# Reading a nanobody interface, one substitution at a time

We start with a 120-residue nanobody that sits against its target, a ketosteroid isomerase-related protein from Actinomycetota, using all three binding loops.

Here is the target: MDAVEIVRRSYEAFARGDMDAVVADMHDNIEWQQAQGLPHGGTYHGLAEVRRNVFDPLDRDWWSEFSALPDEFLDAGAEVVVLGRYRGTARQTGKRLDVPFVHVWSLRAGKAWRFRQFLDTRGWVEALAPNR

And here is the starting nanobody: EVQLLESGGGLVQPGGSLRLSCAASGFGDFGMALSWVRQAPGKGPEWVSAIRWKDGSTDYADSVKGRFTISRDNSKNTLYLQMNSLRAEDTAVYYCAKNWERYTGEPIYRGQGTLVTVSS

Predicted complex (target, then binder):
Amino acid sequence: MDAVEIVRRSYEAFARGDMDAVVADMHDNIEWQQAQGLPHGGTYHGLAEVRRNVFDPLDRDWWSEFSALPDEFLDAGAEVVVLGRYRGTARQTGKRLDVPFVHVWSLRAGKAWRFRQFLDTRGWVEALAPNR
Amino acid sequence: EVQLLESGGGLVQPGGSLRLSCAASGFGDFGMALSWVRQAPGKGPEWVSAIRWKDGSTDYADSVKGRFTISRDNSKNTLYLQMNSLRAEDTAVYYCAKNWERYTGEPIYRGQGTLVTVSS
């Protein structure tokens, strides 16, 4: 199965809320880099940390609706680059999230071993911020 | 494979009631929130109500507050909309949807819809 299809399946699984399927093609020891400007920005190691610190807060704390919408999948050899948009509604403020992202997936032996996130972090943070 | 199947629509007089159902399958538990969305003839889609599957919290458009009640039965994976005190302006095709964005009206998933006609 080619690298783009492996990565595409994760986004499809995320859209339907199936987190076991989202991580099915990831190494247990994945290195996961969240963009530094986010509230939970930083690097997480292993799927347990990723679920606890990246995925759970999305649903539990921040967003009443949240989507990671891929537009393009670029095959870059050992990496797949995904261009897309985050869209959603902030749980506490009701404000709209609508920001572009780039995700860079590094694959080895058909499984992702590293994920790096880049996005318009200002749009994300402003959606969570109360009106002044 | 994800499926959403609406049922329960029909013709009803003003002031009447209907209960819509949506059978949901293929979804996991993460971020699970389902919405009712309606589209009147010649108009854009309008978000009606949403419920979060895990904690049961609900939200409603102002136009339906006090008249419509959203609920779910987790054991049957079924979403409901109880519509009371129906008005002519409630006439629309009603869809259940996931990943609805209120501002663009573009859900990732929606069913085929069920028609509700409120007419004397």

Numbering runs sequentially along each chain, with no antibody scheme. In CDR1, the binder's backbone hydrogen bonds to target R16 and G17, while binder F30 rests on a largely hydrophobic patch. From CDR2, R52 forms a salt bridge with target D59. CDR3 stretches from target A15 across to R87 and R96.

Every structure and outcome here is computed from a predicted interface, and none is measured. Each step makes one substitution in the best design so far, the incumbent, and is compared with it.

## 1. G26Q

We begin in CDR1, where G26 only grazes target R16, and replace it with glutamine. The prediction is that G26Q makes the nanobody bind worse, so the incumbent stays.

The variant has no reliable pose from which to read contacts. Glycine allows backbone angles that other residues find costly, and the loop may need that freedom here.

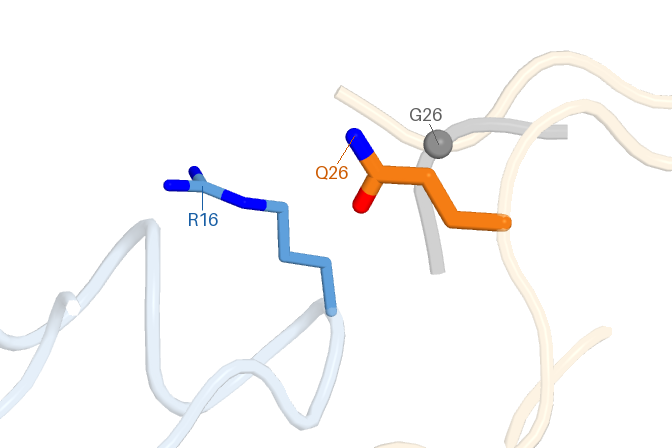
G26Q overlaid on the earlier pose near target R16, with the old side chain gray, the new one orange and target residues blue. Each close-up shows one of several predicted models, with close polar atoms joined by dashes; the text counts only contacts that most of the models share.

## 2. Y109K

In CDR3, Y109 lies against target A15 and R16, and we exchange it for lysine. The computed effect on binding is detrimental, and we keep the tyrosine.

This variant cannot be placed with confidence. Plausibly, lysine gives up a broad packing surface while bringing a positive charge close to the target's arginine.

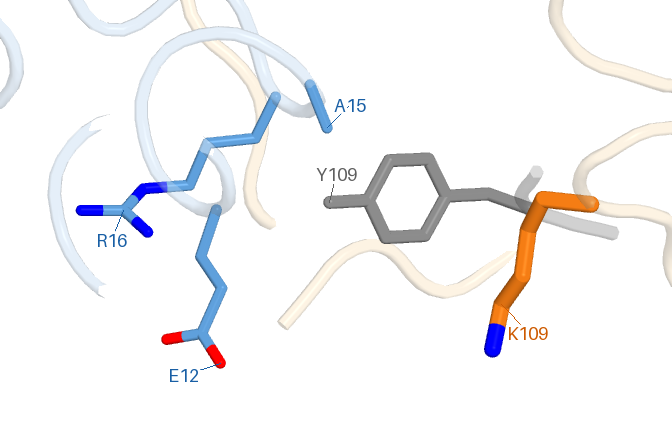
Y109K with target E12, A15 and R16.

## 3. D55Y

Next is the binder's D55, in CDR2, which brushes target R91 and now becomes tyrosine. By prediction, D55Y probably makes no difference to binding, and the incumbent stands.

The ring does settle against target D59 and R60. Notice that a side chain can acquire contacts without any apparent benefit.

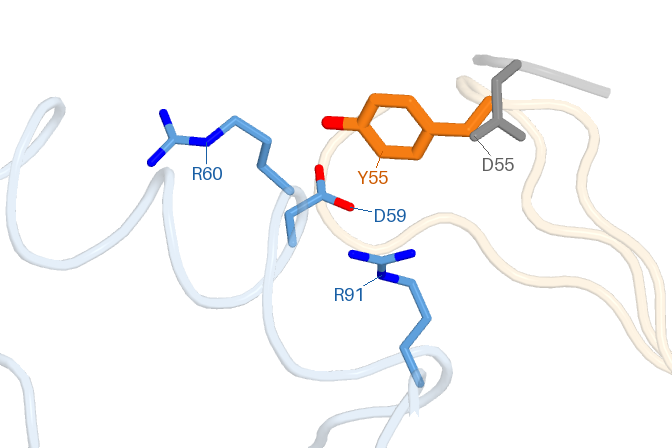
D55Y with target D59, R60 and R91.

## 4. F30P

Binder F30 touches target F14, G17, M19, F55, L58 and D59, and shares a backbone hydrogen bond with G17. What happens to predicted binding with proline here? It drops steeply, and we retain phenylalanine.

No trustworthy pose emerges. Proline removes the aromatic ring, restricts the backbone and has no amide hydrogen to donate, and any of these could contribute.

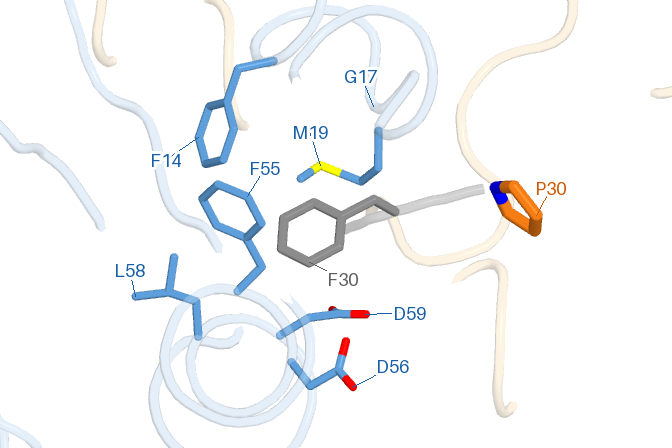
F30P overlaid on the earlier pose, among target F14, G17, M19, F55, L58 and D59.

## 5. A33N

Further along CDR1, A33 makes glancing contact with target S64. With A33N, the modelled binder holds the target about as firmly, so we stay with alanine.

The asparagine hydrogen bonds to the backbone of target S64, and binder K54 gains a salt bridge with target D59. Such polar contacts may only repay the cost of displacing water.

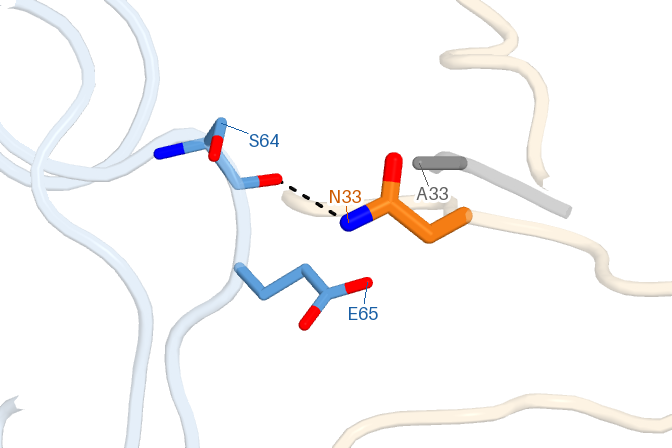
A33N with target S64 and E65.

## 6. G28N

Now we put asparagine at binder G28, whose backbone hydrogen bonds to that of target R16. Note that G28N is expected to weaken the complex greatly, and it is set aside.

We have no dependable pose to inspect. My inference is that a side chain here crowds the target or disfavors the loop shape that brings the backbones together.

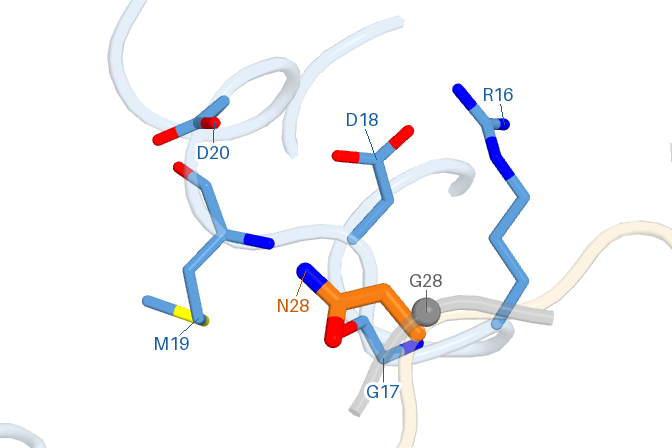
G28N overlaid on the earlier pose, beside target R16 through D20.

## 7. G31L

Another CDR1 glycine, G31, makes a backbone hydrogen bond to target D59, and it becomes leucine. G31L makes the nanobody bind better in the prediction, and this variant is our new incumbent.

The leucine itself only skims target G17, but its neighbor, binder M32, now packs against target D59, W63 and F66. The benefit may come from how the loop settles, though we cannot assign it to any one contact.

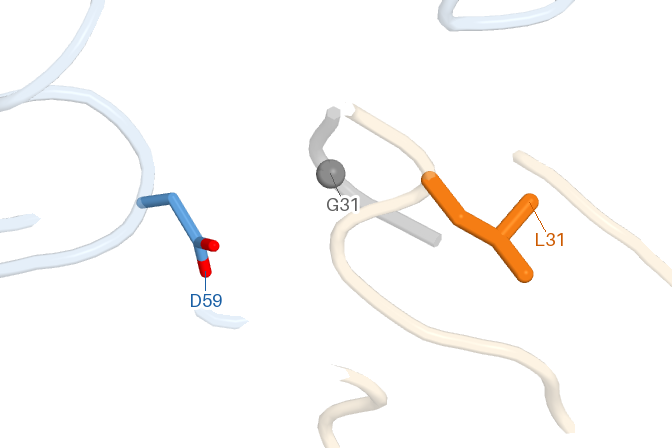
G31L with target D59.

## 8. N99H

In this incumbent, N99 of CDR3 hydrogen bonds to target S67. We substitute histidine. The effect on predicted binding is strongly detrimental, so asparagine remains.

The variant's placement is uncertain. Histidine can also form hydrogen bonds, but its bulkier ring may not fit where the small amide does.

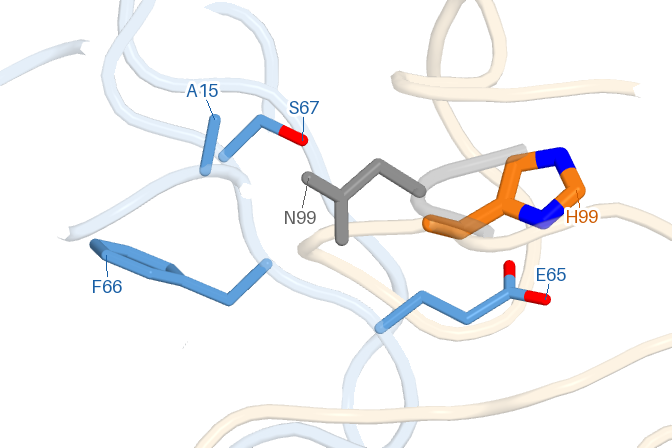
N99H overlaid on the earlier pose, with target A15, E65, F66 and S67.

## 9. M32V

We return to binder M32, resting on target D59, W63 and F66, and shorten it to valine. M32V probably leaves computed binding where it is, and we keep methionine.

Valine scarcely reaches target R16 and G17, and binder Y109 loses its packing against R16. Meanwhile, binder F30 and L31 gain contact with target L58, and L31 with F14 too. The loop seems able to trade one set of contacts for another.

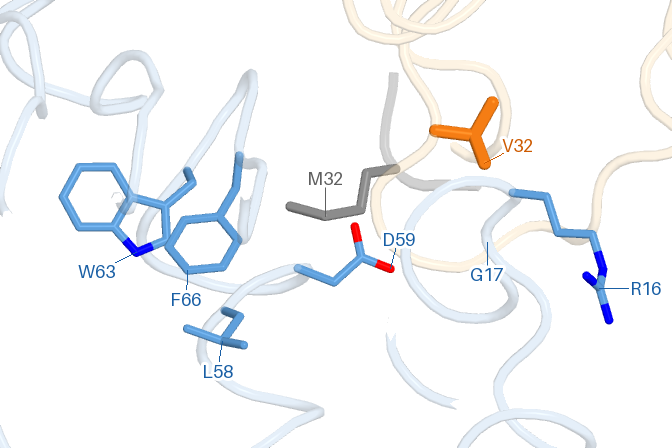
M32V with target R16, G17, L58, D59, W63 and F66.

## 10. E101D

In CDR3, E101 forms a salt bridge with target R96. Aspartate keeps the charge on a side chain one carbon shorter. What happens to predicted binding is that it goes up, and the incumbent becomes G31L/E101D.

The aspartate packs against target R87 and bridges to both R87 and R96, so the shorter reach likely positions the charge better. Over in CDR1, M32 loses its packing, while L31 gains contacts with target F14 and L58 and a backbone hydrogen bond to D59.

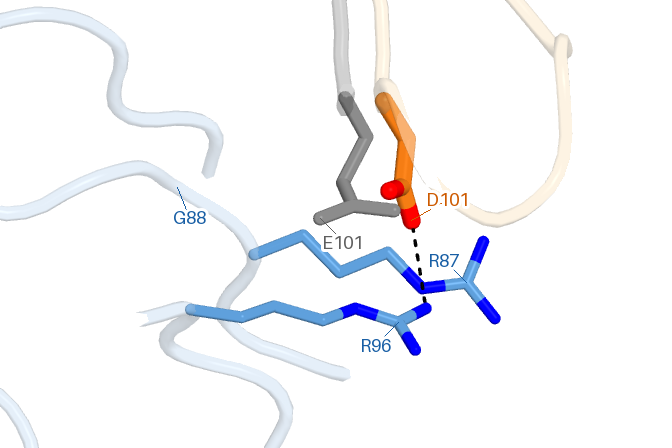
E101D with target R87, G88 and R96.

## 11. Y109W

Binder Y109 leans on target A15 and R16, and this time we enlarge it to tryptophan. With Y109W, the binder is predicted to hold the target less firmly, so the incumbent stays.

Tryptophan touches the same two residues, but binder I108 loses contact with target A15. The larger ring may displace its neighbor while adding little itself.

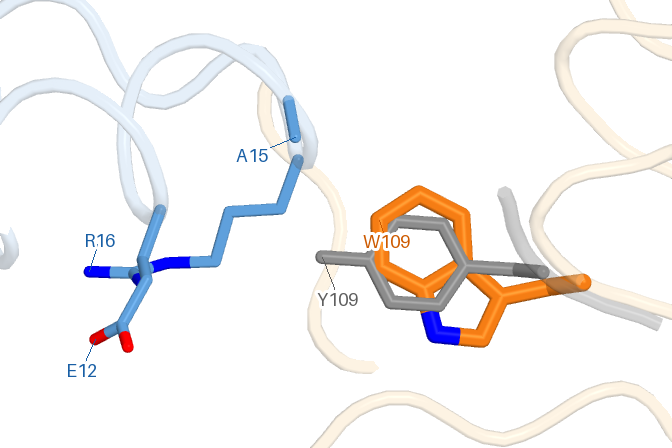
Y109W with target E12, A15 and R16.

## 12. W100K

W100, in CDR3, hardly touches target E65 despite its size, and we replace it with lysine. W100K is expected to strengthen the complex, and we carry G31L/W100K/E101D forward.

The lysine lies along target L69 and R87, and its backbone hydrogen bonds to that of G88. Binder D101 gains packing against target G88 and R96, and binder R102 a backbone hydrogen bond to target T89. This closer fit apparently outweighs having like charges together at target R87, as well as the loss of contacts from binder R52, N99 and I108 to target S64, S67 and A15, respectively.

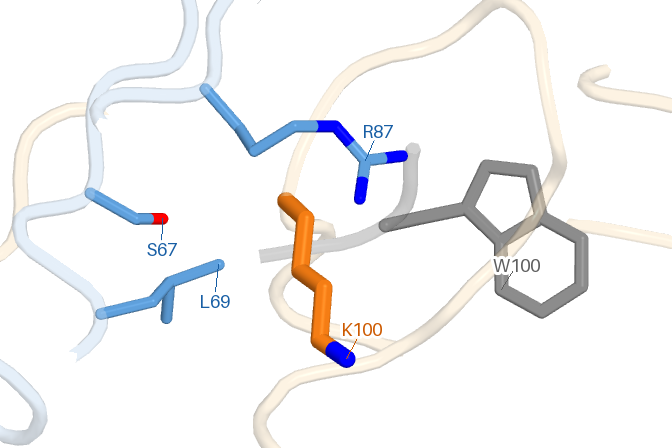
W100K with target S67, L69 and R87.

## 13. Y109W

In this incumbent, Y109 still rests on target A15 and R16, and again it becomes tryptophan. Here the prediction has the nanobody binding about the same, and tyrosine stays.

The ring keeps both partners. Binder R52, D101 and R102 gain packing against target S64, R87 and E65, respectively, while binder K98 loses its hydrogen bond to target A15 and binder K100 leaves target R87. Why the difference from step 11? Perhaps because binder I108 no longer has its A15 contact to lose.

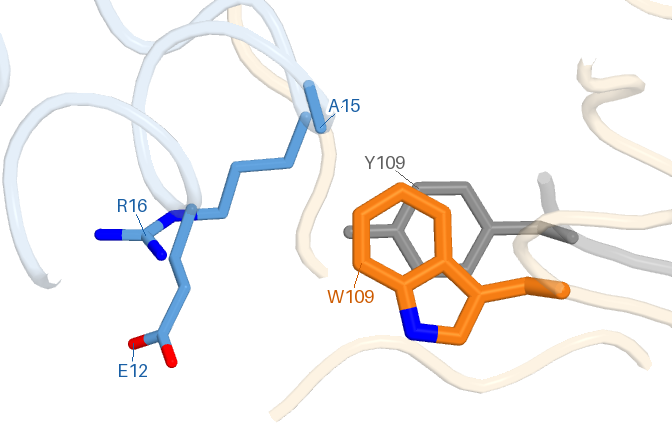
Y109W beside target E12, A15 and R16.

## 14. F30T

Binder F30 still covers the patch around target F14, M19, F55 and L58, with its backbone bonded to G17. We substitute threonine. Going by the prediction, F30T probably impairs binding severely, and we keep the ring.

There is no convincing pose. Threonine retains the amide hydrogen that proline lacks, yet both fare badly, which points to the missing large hydrophobic side chain as a shared cause.

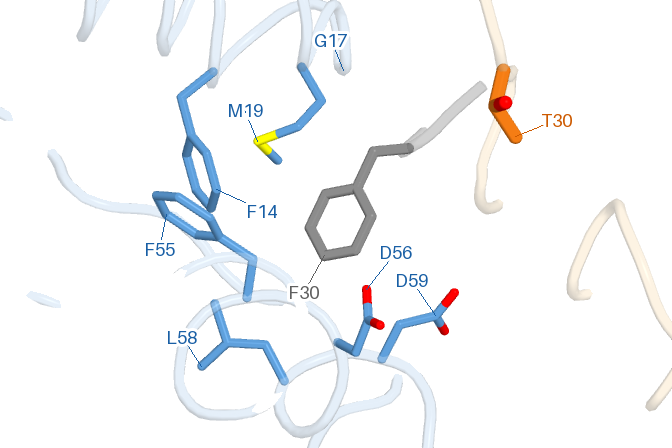
F30T overlaid on the earlier pose, among target F14, G17, M19, F55, L58 and D59.

## 15. G28W

Binder G28, still paired with the backbone of target R16, now becomes tryptophan. What happens to modelled binding is that it falls sharply, so glycine stays.

The complex cannot be modelled with confidence. A modest polar residue and a large aromatic one give the same outcome, suggesting that this position depends on glycine's small size or flexibility.

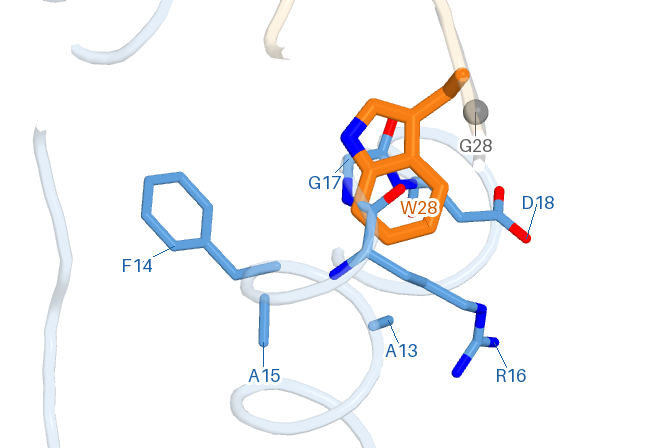
G28W overlaid on the earlier pose, beside target A13 through D18.

## 16. D29N

Next door, binder D29 shares a backbone hydrogen bond with target G17. Asparagine preserves its shape and removes its charge. With D29N, the modelled binder holds the target far less firmly, and we retain aspartate.

No reliable pose results, and the original contact does not explain the loss, since asparagine has the same backbone. The carboxylate might help organize the loop.

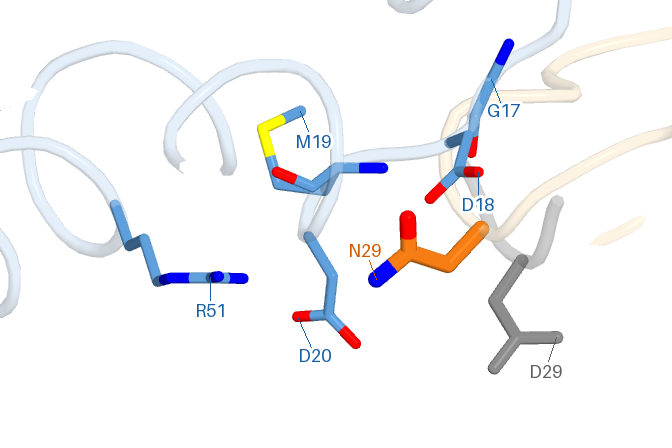
D29N overlaid on the earlier pose, with target G17 through D20 and R51.

## 17. D101I

Binder D101 bridges to target R87 and R96 and packs against G88 and R96. We put isoleucine in its place. D101I is expected to weaken the complex greatly, and the incumbent stands.

Isoleucine finds no consistent target contact, and binder K100 comes away from target L69 and R87. The salt bridges likely secure this whole stretch of CDR3, which a hydrocarbon side chain cannot do for it.

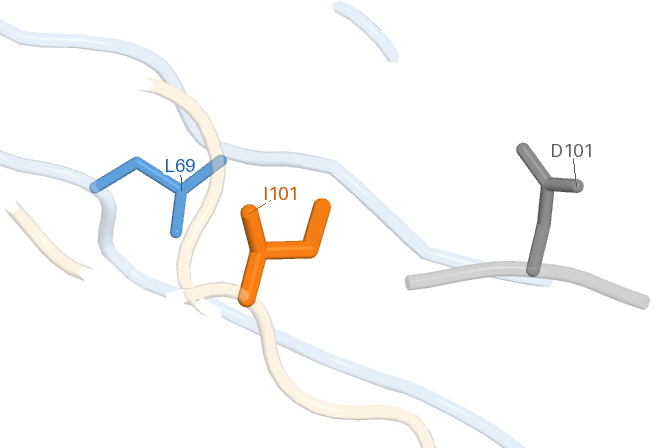
D101I with target L69, showing the old binder overlaid on the new pose.

## 18. Y103E

Binder Y103 hydrogen bonds to the backbone of target G94 and lies against K95 and R96. It becomes glutamate. The computed effect on binding is about neutral, so we keep tyrosine.

Glutamate retains only the packing against target R96, and contacts elsewhere shift as they do in step 13. Either the ring contributes little, or an acid near this basic surface compensates for its loss.

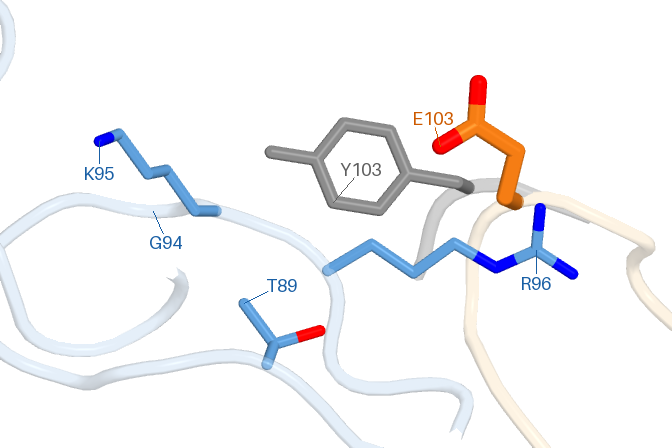
Y103E with target T89, G94, K95 and R96.

## What this target wants from a binder

The best design in the series is G31L/W100K/E101D, predicted to bind far better than the start and modelled with a confident interface.

Here is its sequence: EVQLLESGGGLVQPGGSLRLSCAASGFGDFLMALSWVRQAPGKGPEWVSAIRWKDGSTDYADSVKGRFTISRDNSKNTLYLQMNSLRAEDTAVYYCAKNKDRYTGEPIYRGQGTLVTVSS

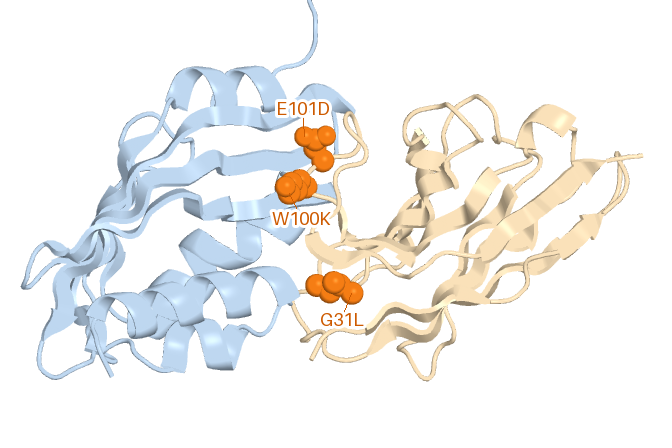
The whole final complex, with the target pale blue, the binder pale orange and the side chains of G31L/W100K/E101D as orange spheres.

In CDR1, the predictions favor G28, D29 and F30, whose backbones bond to target R16 and G17 while the aromatic ring covers target F14, M19, F55 and L58. They prefer glycine to glutamine at binder position 26, but leucine to glycine at 31. In CDR2, R52 pairs with target D59, although no step tests it.

In CDR3, they favor a short acid at 101 to engage target R87 and R96, lysine over tryptophan at 100, and asparagine over histidine at 99. Binder position 109 suits an aromatic ring against target A15 and R16, with tyrosine the safer choice. Binder positions 32, 33, 55 and 103 each tolerate the one alternative tried.

The predictions argue most strongly against giving binder G28 a side chain, shrinking F30, enlarging N99 to histidine, or removing the negative charge from D29 or D101.